An aspartate on one helix of the target lay among threonines and other acidic residues, beside a hydrophobic patch of leucine, isoleucine, valine and methionine. This was the site modelled for a nanobody against a colicin/pyocin immunity protein from Betaproteobacteria. All structures here, and every gain, loss or lack of change in binding, were computed estimates rather than measurements.

Target sequence: MNYLTYEAYLDEVTTLLTELYDLDDDAAIKLVMDAQEAEYFSPHDDHEEMRTLERAKEDAVALYQAKQNRNQTQHKQQLRVKGKKRT

Starting nanobody: QVQLQESGGGLVQPGGSLRLSCSASGSISSISRMGWYRQALGKQRELVANIRVLGAAKYIDSVKGRFTISRDNAKNMVYLQMNSLKPEDTAVYFCNARRFSFGDSPGVIQYWGQGTQVTVSS

A model of the two together, with the target as the first chain:
């Protein structure tokens, strides 16, 4: 059983972001690089068995959801007045 | 590095069919997106079709319904089935592979084959 190299793993996560969420290349690259800088991928770098296609899809979903949660938090702060309660 | 080799070009009459093949070798495990571009004489190279490792395919409007891109991951092959060929499809067809780079110069890295000539003429 062959696992993806670390570079191939990041490429797969980035590709999935463009494919699943229609992000352009620059937006997808930025999400992955920001996650890398935050050490999100350190376990994947250390352990080859974590670098599977199945996990790459899970990571793409997680990174996109985290981006959306940051946007939603900012939106909720903007809607705090006048009885608007939900986003 | 990635090496790409095209085959299957040739001369065909309008309305005919050709199947292009692209064999990939080298560090191909890092490649999630492959496709075909074409360049007609005096024109710039243009995308024809691409396909992702998960199977999603995209086509330019002028070939939709006539061309089909497919891949065989076990053989590291990508194919372009070209049906209902027209004189305006005459071009050199190039196999292409793309990957992302995350180092000091982040972006997209592309690999190209040598090209195969497709000529559609009476």
């Amino acid at each position: 059983m062959n696992y993806l190299t670390y570079e191939a793993y990041l490429d797969e996560v980035t590709t999935l972001l463009t494919e699943l969420y229609d992000l352009d290349d620059d937006a997808a690259i930025k999400l992955v690089m920001d996650a890398q800088e935050a050490e999100y991928f350190s376990p994947h770098d250390d352990h080859e068995e974590m670098r599977t296609l199945e996990r790459a899809k899970e990571d793409a979903v997680a990174l996109y959801q985290a981006k959306q949660n940051r946007n939603q938090t900012q939106h909720k702060q903007q809607l705090r007045v006048k009885g608007k309660k939900r986003t | 590095q990635v090496q790409l080799q095209e085959s299957g070009g040739g001369l065909v009459q309008p309305g005919g069919s050709l199947r292009l093949s692209c064999s990939a070798s080298g560090s191909i495990s890092s490649i999630s997106r492959m496709g075909w571009y074409r360049q007609a004489l005096g024109k710039q190279r243009e995308l024809v079709a691409n396909i992702r490792v998960l199977g999603a395919a995209k086509y330019i409007d002028s070939v939709k319904g006539r061309f089909t891109i497919s891949r065989d991951n076990a053989k590291n092959m990508v194919y372009l089935q070209m049906n209902s060929l027209k004189p305006e499809d005459t071009a050199v067809y190039f196999c292409n592979a793309r990957r992302f780079s995350f180092g000091d110069s982040p972006g997209v890295i592309q690999y190209w084959g040598q090209g195969t000539q497709v000529t559609v003429s009476s």

Residues were numbered sequentially along each chain, not by an antibody scheme. That aspartate, the target's D11, initially took hydrogen bonds from S32 in the binder's CDR1 and from the backbone of F100 in CDR3. F100 and F102 covered the hydrophobic patch, R33 and R98 formed salt bridges with target D25, and R52 and L54 in CDR2 lay against target E19. This nanobody was the first working design, and each variant was built on and compared with the working design of the time.

L54R/F102V was predicted to bind worse. F102 had rested against target L10, D11, T14, I29, V32 and M33, whereas valine lay by Y6 and E7 in a shifted pose. R54 left target L16 and E19 for L53 and the backbone of N2, and F100 lost its hydrogen bond to D11. Valine may have been too small for the patch, although either mutation could have moved the binder.

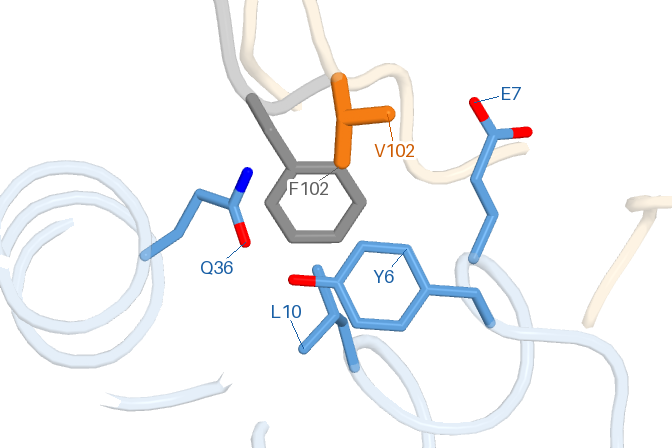
F102V near target Y6, E7, L10 and Q36, with the old binder laid onto the new pose, the old side chain gray, the new one orange and target residues blue. Throughout, dashed lines are the polar contacts of just the one model drawn; the text goes by what most predictions agree on, which may be fewer bonds.

S32A/F100P was expected to be a much weaker binder, and the model could not place it reliably. Alanine lacks serine's hydroxyl, while proline has neither an aromatic ring nor a backbone NH, so both hydrogen bonds to target D11 were probably at risk.

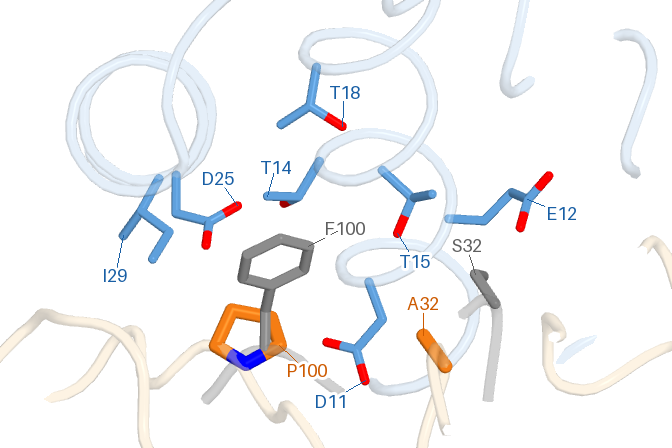
F100P and S32A with target D11, E12, T14, T15, T18, D25 and I29.

S30K/P106Y was less likely to bind, by the model, and its position was also uncertain. S30 had touched target A8, and P106 in CDR3 had touched M33. The larger replacements may have crowded these edges of the site.

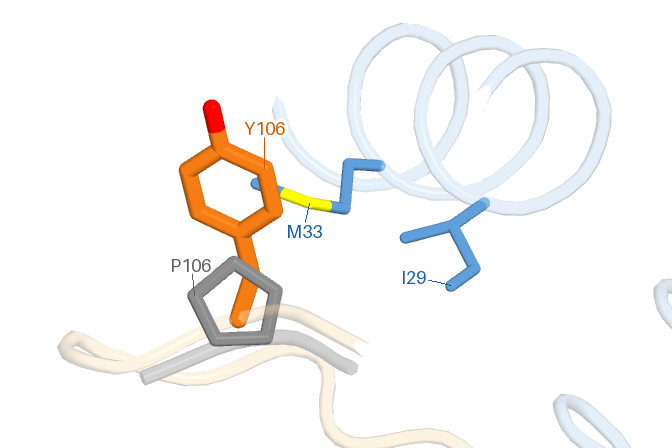
P106Y with target I29 and M33.

S32T/V108L was expected to leave affinity about the same. Threonine kept a hydroxyl and the hydrogen bond to target D11, which plausibly explained its acceptance. In CDR3, V108 had leaned on target D25, while leucine only grazed D25 and I29. The variant was set aside.

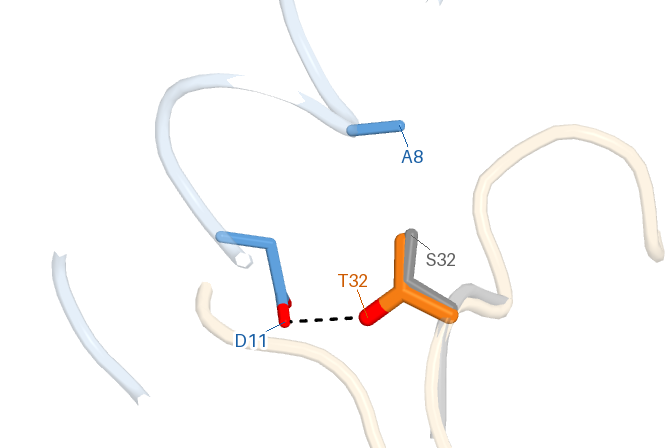
S32T beside target A8 and D11, with the old binder laid onto the new pose.

L54H was predicted to bind better and became the working design. Leucine had lain against target L16 and E19, yet histidine found no lasting partner. Elsewhere, S32 gained a backbone hydrogen bond to target D11 and F100 reached T18, while both phenylalanines eased away from D11. The benefit seemed indirect, perhaps because removing a greasy side chain from beside an acid let the loops settle differently.

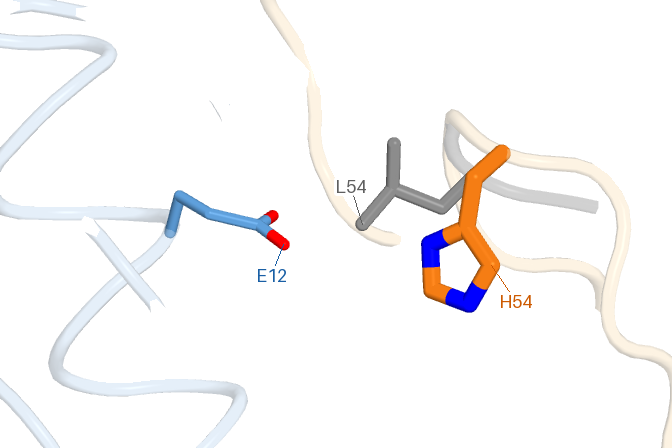
L54H near target E12, with the old binder laid onto the new pose.

R33L made little difference to predicted binding and was not kept. The arginine's hydrogen bond to target T18 gave way to leucine contact with T15. Binder R52 lost its salt bridges to E12 and E19, but K58 paired with E19 and R98 bonded to T18. Neighbouring basic residues apparently covered for the missing arginine.

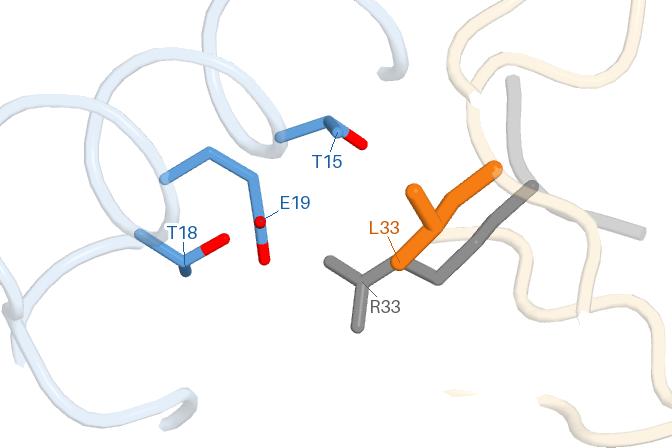
R33L with target T15, T18 and E19.

R33Y/R52K was expected to reduce affinity sharply, and no dependable pose emerged. R33 had bonded to target T18, and R52 had bridged E12 and E19. Lysine retains the charge but offers fewer hydrogen-bonding directions, and tyrosine adds uncharged bulk. Altering both arginines together may have left this acidic stretch poorly matched.

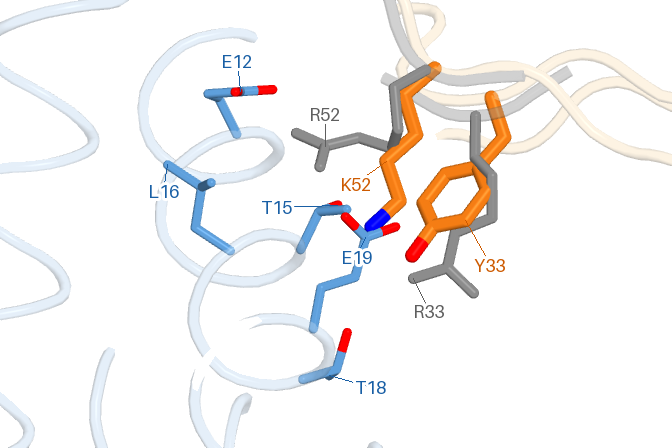
R52K and R33Y laid onto the earlier design's pose, with target E12, T15, L16, T18 and E19.

R98E alone was predicted to bind far worse. This CDR3 arginine had formed a salt bridge with target D25, whereas glutamate held no stable contact. Binder R33 switched from T18 to D25, and S32 lost hydrogen bonds to D11 and E12. Placing an acid opposite an acid probably disturbed the polar network well beyond the mutation.

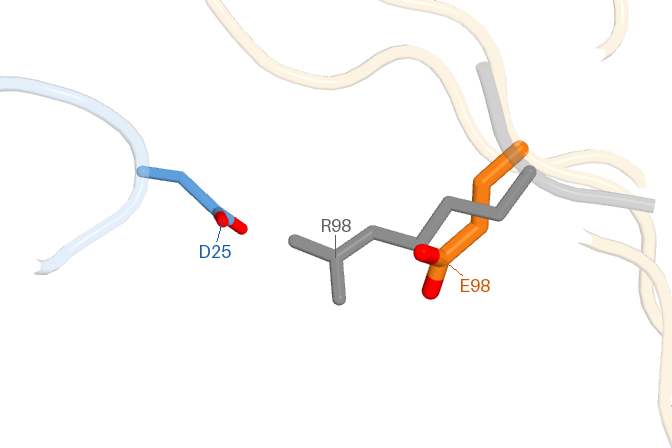
R98E with target D25.

I31Y/V53L was expected to be a stronger binder, and both mutations entered the working design. In CDR1, tyrosine only brushed target D11, as isoleucine had. In CDR2, position 53 exchanged faint contact with target E12 and L53 for faint contact with target L4. Binder S32 gained a hydrogen bond to D11, but these small shifts did not reveal which mutation helped.

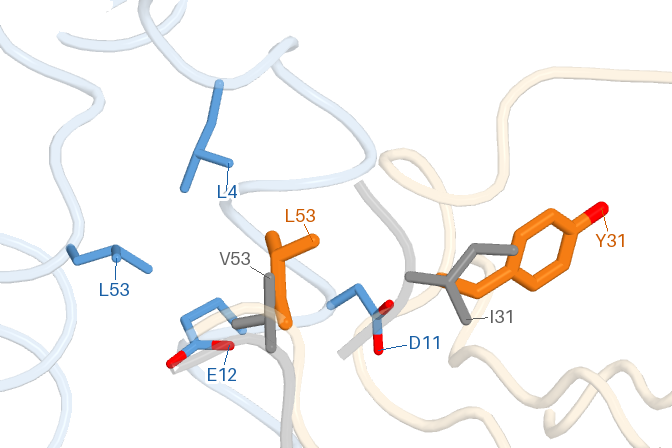
V53L and I31Y with target L4, D11, E12 and L53.

R33A/G107Y was predicted to bind worse. Alanine kept little of the arginine's contact with target T15, and the CDR3 tyrosine approached I29 no more firmly than glycine had. Binder V108 lost D25, although N50 gained a hydrogen bond to E19. Since leucine had been tolerated at 33, lost side-chain bulk there or lost flexibility at 107 seemed likelier causes than lost charge.

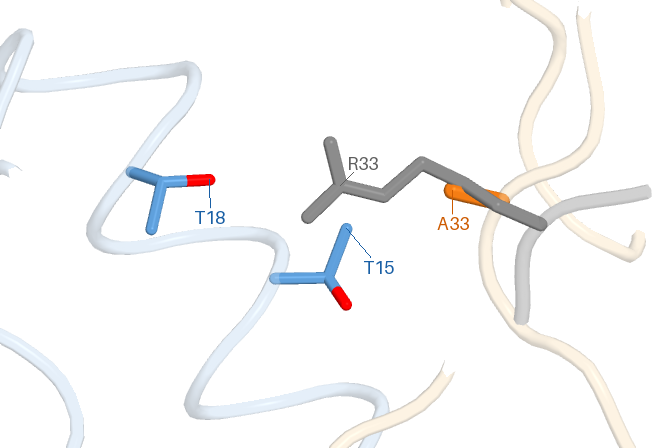
R33A with target T15 and T18.

S30N/Y31K was much less likely to bind, by the model. Both CDR1 residues had merely skimmed target D11. Asparagine made no persistent contact, and lysine skimmed A8 and D11 without forming a salt bridge. S32 lost its backbone hydrogen bond to D11, suggesting that these peripheral residues mattered through the shape of the loop.

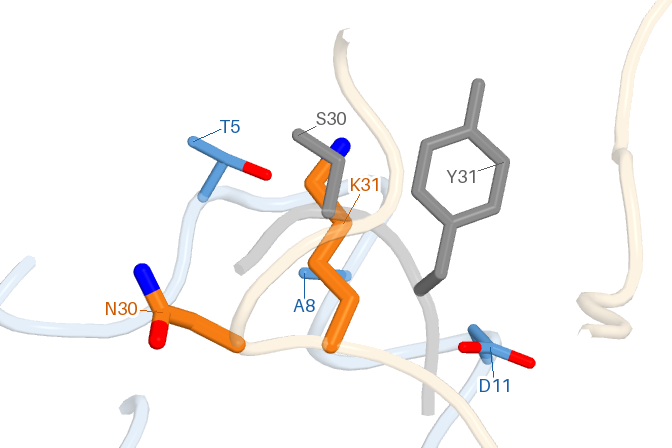
Y31K and S30N with target T5, A8 and D11.

S32K/V108N was expected to reduce affinity greatly. Serine had hydrogen-bonded to target D11 and T15, whereas lysine simply lay against D11 and E12. N108 replaced valine's contact with D25 by a hydrogen bond, evidently without compensating. Even among acids, a long cation seemed a poor substitute for a short hydroxyl, though the two mutations were not separated.

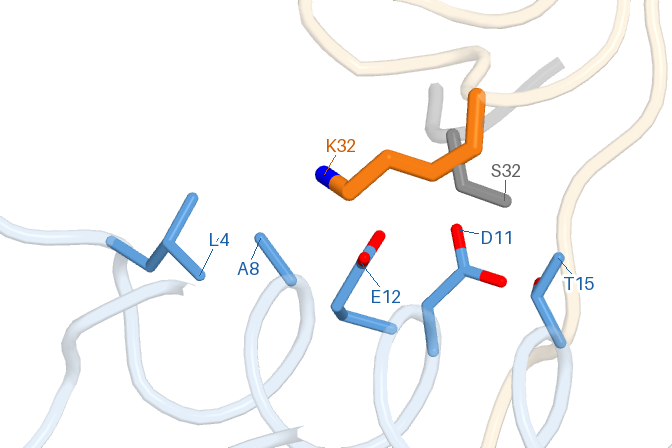
S32K with target L4, A8, D11, E12 and T15.

H54G/A56S was expected to enhance affinity and was carried into the working design. Histidine had been only loosely near target E12 and L53, glycine remained loosely near L53, and position 56 had no regular partner before or after. Binder R33 gained a salt bridge to E19 and R52 reached L16, while S32 traded a hydrogen bond to D11 for close contact. A more pliable CDR2 may have positioned the arginines better.

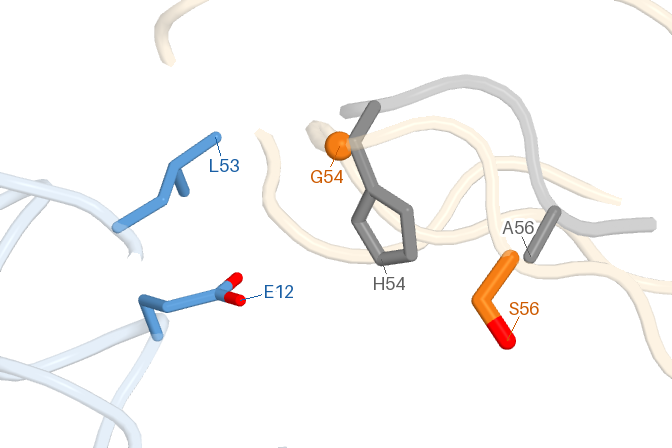
H54G and A56S with target E12 and L53.

N50H/F102Y was predicted to be a far weaker binder. Tyrosine abandoned the phenylalanine's place on target L10, T14, I29, V32 and M33, moving to Y6 and hydrogen-bonding to E7. In CDR2, H50 bonded to E19, which asparagine had scarcely reached, while R33 lost both E19 and T18. The nonpolar patch may have rejected the added hydroxyl, but competition for E19 could also have contributed.

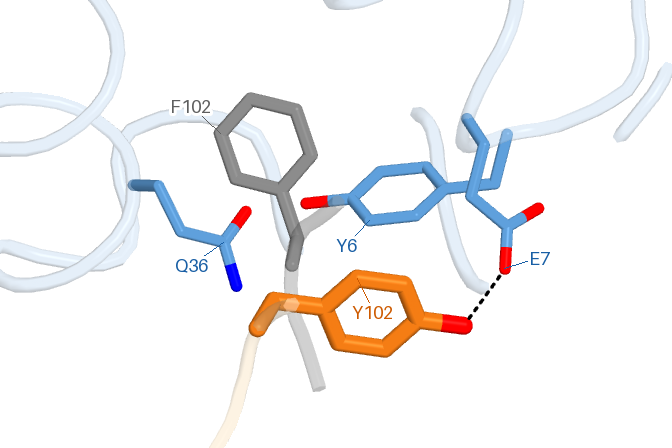
F102Y with target Y6, E7 and Q36, the old binder laid onto the new pose.

S29Y/F100H was expected to bind about equally well and was not adopted. The CDR1 tyrosine stayed at the fringe, near target A8 as serine had been, and also near L4. Histidine lost phenylalanine's contact with T18 but retained T14, T15, D25, I29 and the backbone bond to D11, adding hydrogen bonds to D11 and D25. A polar ring apparently suited this partly polar surface too.

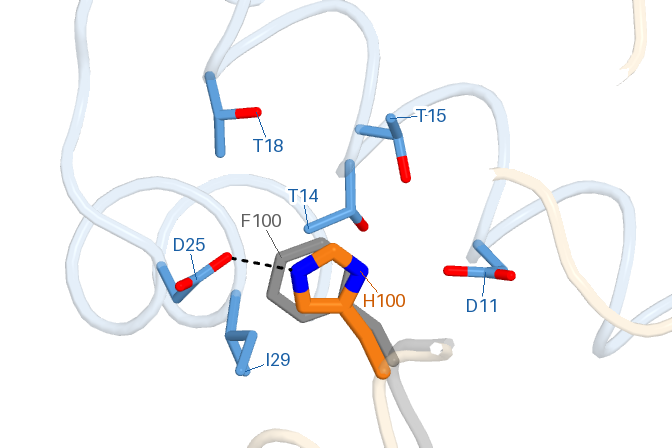
F100H with target D11, T14, T15, T18, D25 and I29.

R99K/F100S was predicted to bind much worse. Position 99 in CDR3 had only marginal contact with target D11 in either form. S100 preserved the backbone bond to D11 and contact with T14 and I29, but gave up T15, T18 and D25, while F102 lost T14. The backbone bond was seemingly insufficient without a ring to cover the surface.

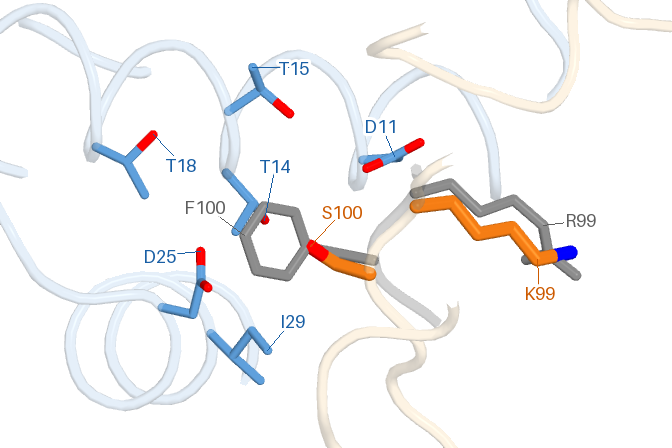
F100S and R99K with target D11, T14, T15, T18, D25 and I29.

L53P was expected to weaken binding severely. By this stage the binder's leucine nestled against the target's L4 and L53, whereas proline only grazed target E12 and L53. Adjacent binder R52 lost close contact with T15 and E19. Proline probably both removed a hydrophobic contact and distorted CDR2.

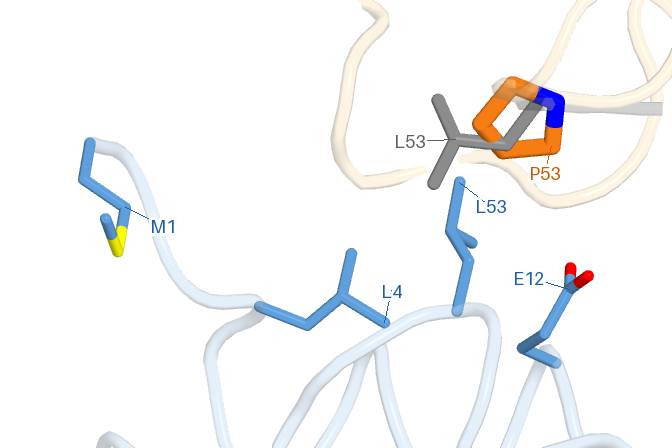
Binder mutation L53P with target M1, L4, E12 and L53.

G54Y/F100G was far less likely to bind, by the model, which found no trustworthy placement. Glycine at 100 removed the ring spanning target T14, T15, T18, D25 and I29, consistent with the serine result. Tyrosine at 54 also added bulk near target L53, so the loss could not be assigned to one position.

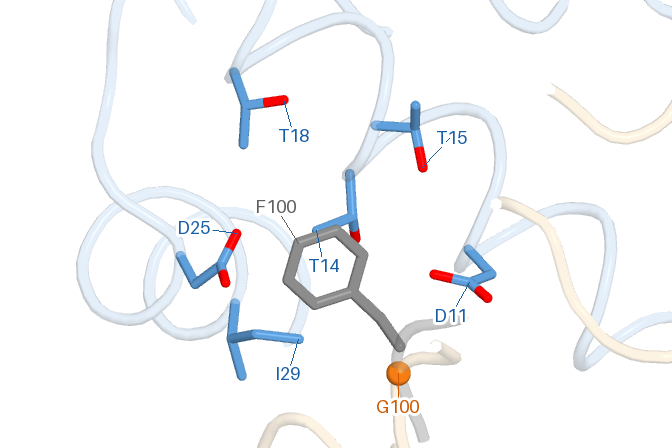
F100G with target D11, T14, T15, T18, D25 and I29.

R52G/K58H left predicted affinity essentially unchanged and was not retained. R52 had formed salt bridges with target E12 and E19, and K58 in CDR2 had bonded to the backbone of E19. Neither replacement engaged the target consistently, but binder R33 picked up E12 and T15 while releasing T18. The arginines at 33 and 52 thus appeared able to stand in for one another.

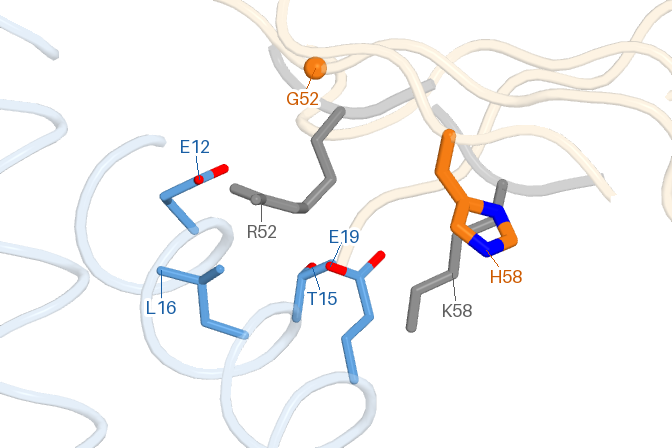
R52G and K58H with target E12, T15, L16 and E19.

The best design overall was the one reached with H54G/A56S, carrying I31Y/V53L/L54G/A56S relative to the start. It was predicted to bind far better than the starting nanobody, with a confidently modelled interface.

Final nanobody: QVQLQESGGGLVQPGGSLRLSCSASGSISSYSRMGWYRQALGKQRELVANIRLGGSAKYIDSVKGRFTISRDNAKNMVYLQMNSLKPEDTAVYFCNARRFSFGDSPGVIQYWGQGTQVTVSS

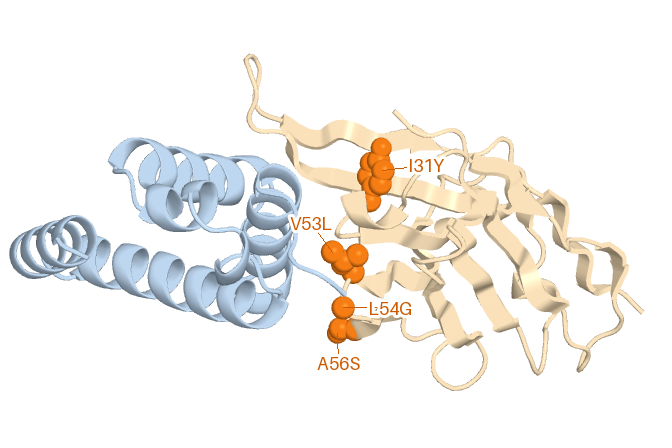
The whole final complex, with the target pale blue, the binder pale orange and side chains differing from the start as orange spheres.

For this target, the predictions favored a CDR3 with phenylalanine at 102 on the target's L10, I29, V32 and M33, a ring such as phenylalanine or histidine at 100 with its backbone bonded to D11, and arginine at 98 opposite D25. They favored serine or threonine at binder position 32 beside target D11, and an arginine at 33 or 52 facing E12 and E19. In CDR2, the preferred combination had leucine at 53 against the target's L4 and L53, followed by glycine at 54 and serine at 56, with tyrosine at 31 in CDR1.

The clearest things to avoid were an acid at binder position 98 and proline at 53. Paired mutations also argued, less directly, against small residues or proline at 100, valine or tyrosine at 102, alanine or lysine at 32, and replacing both R33 and R52. Added positive charge was no general remedy on this acidic surface, and the predicted gains came from peripheral changes that seemed to seat the existing contact residues better.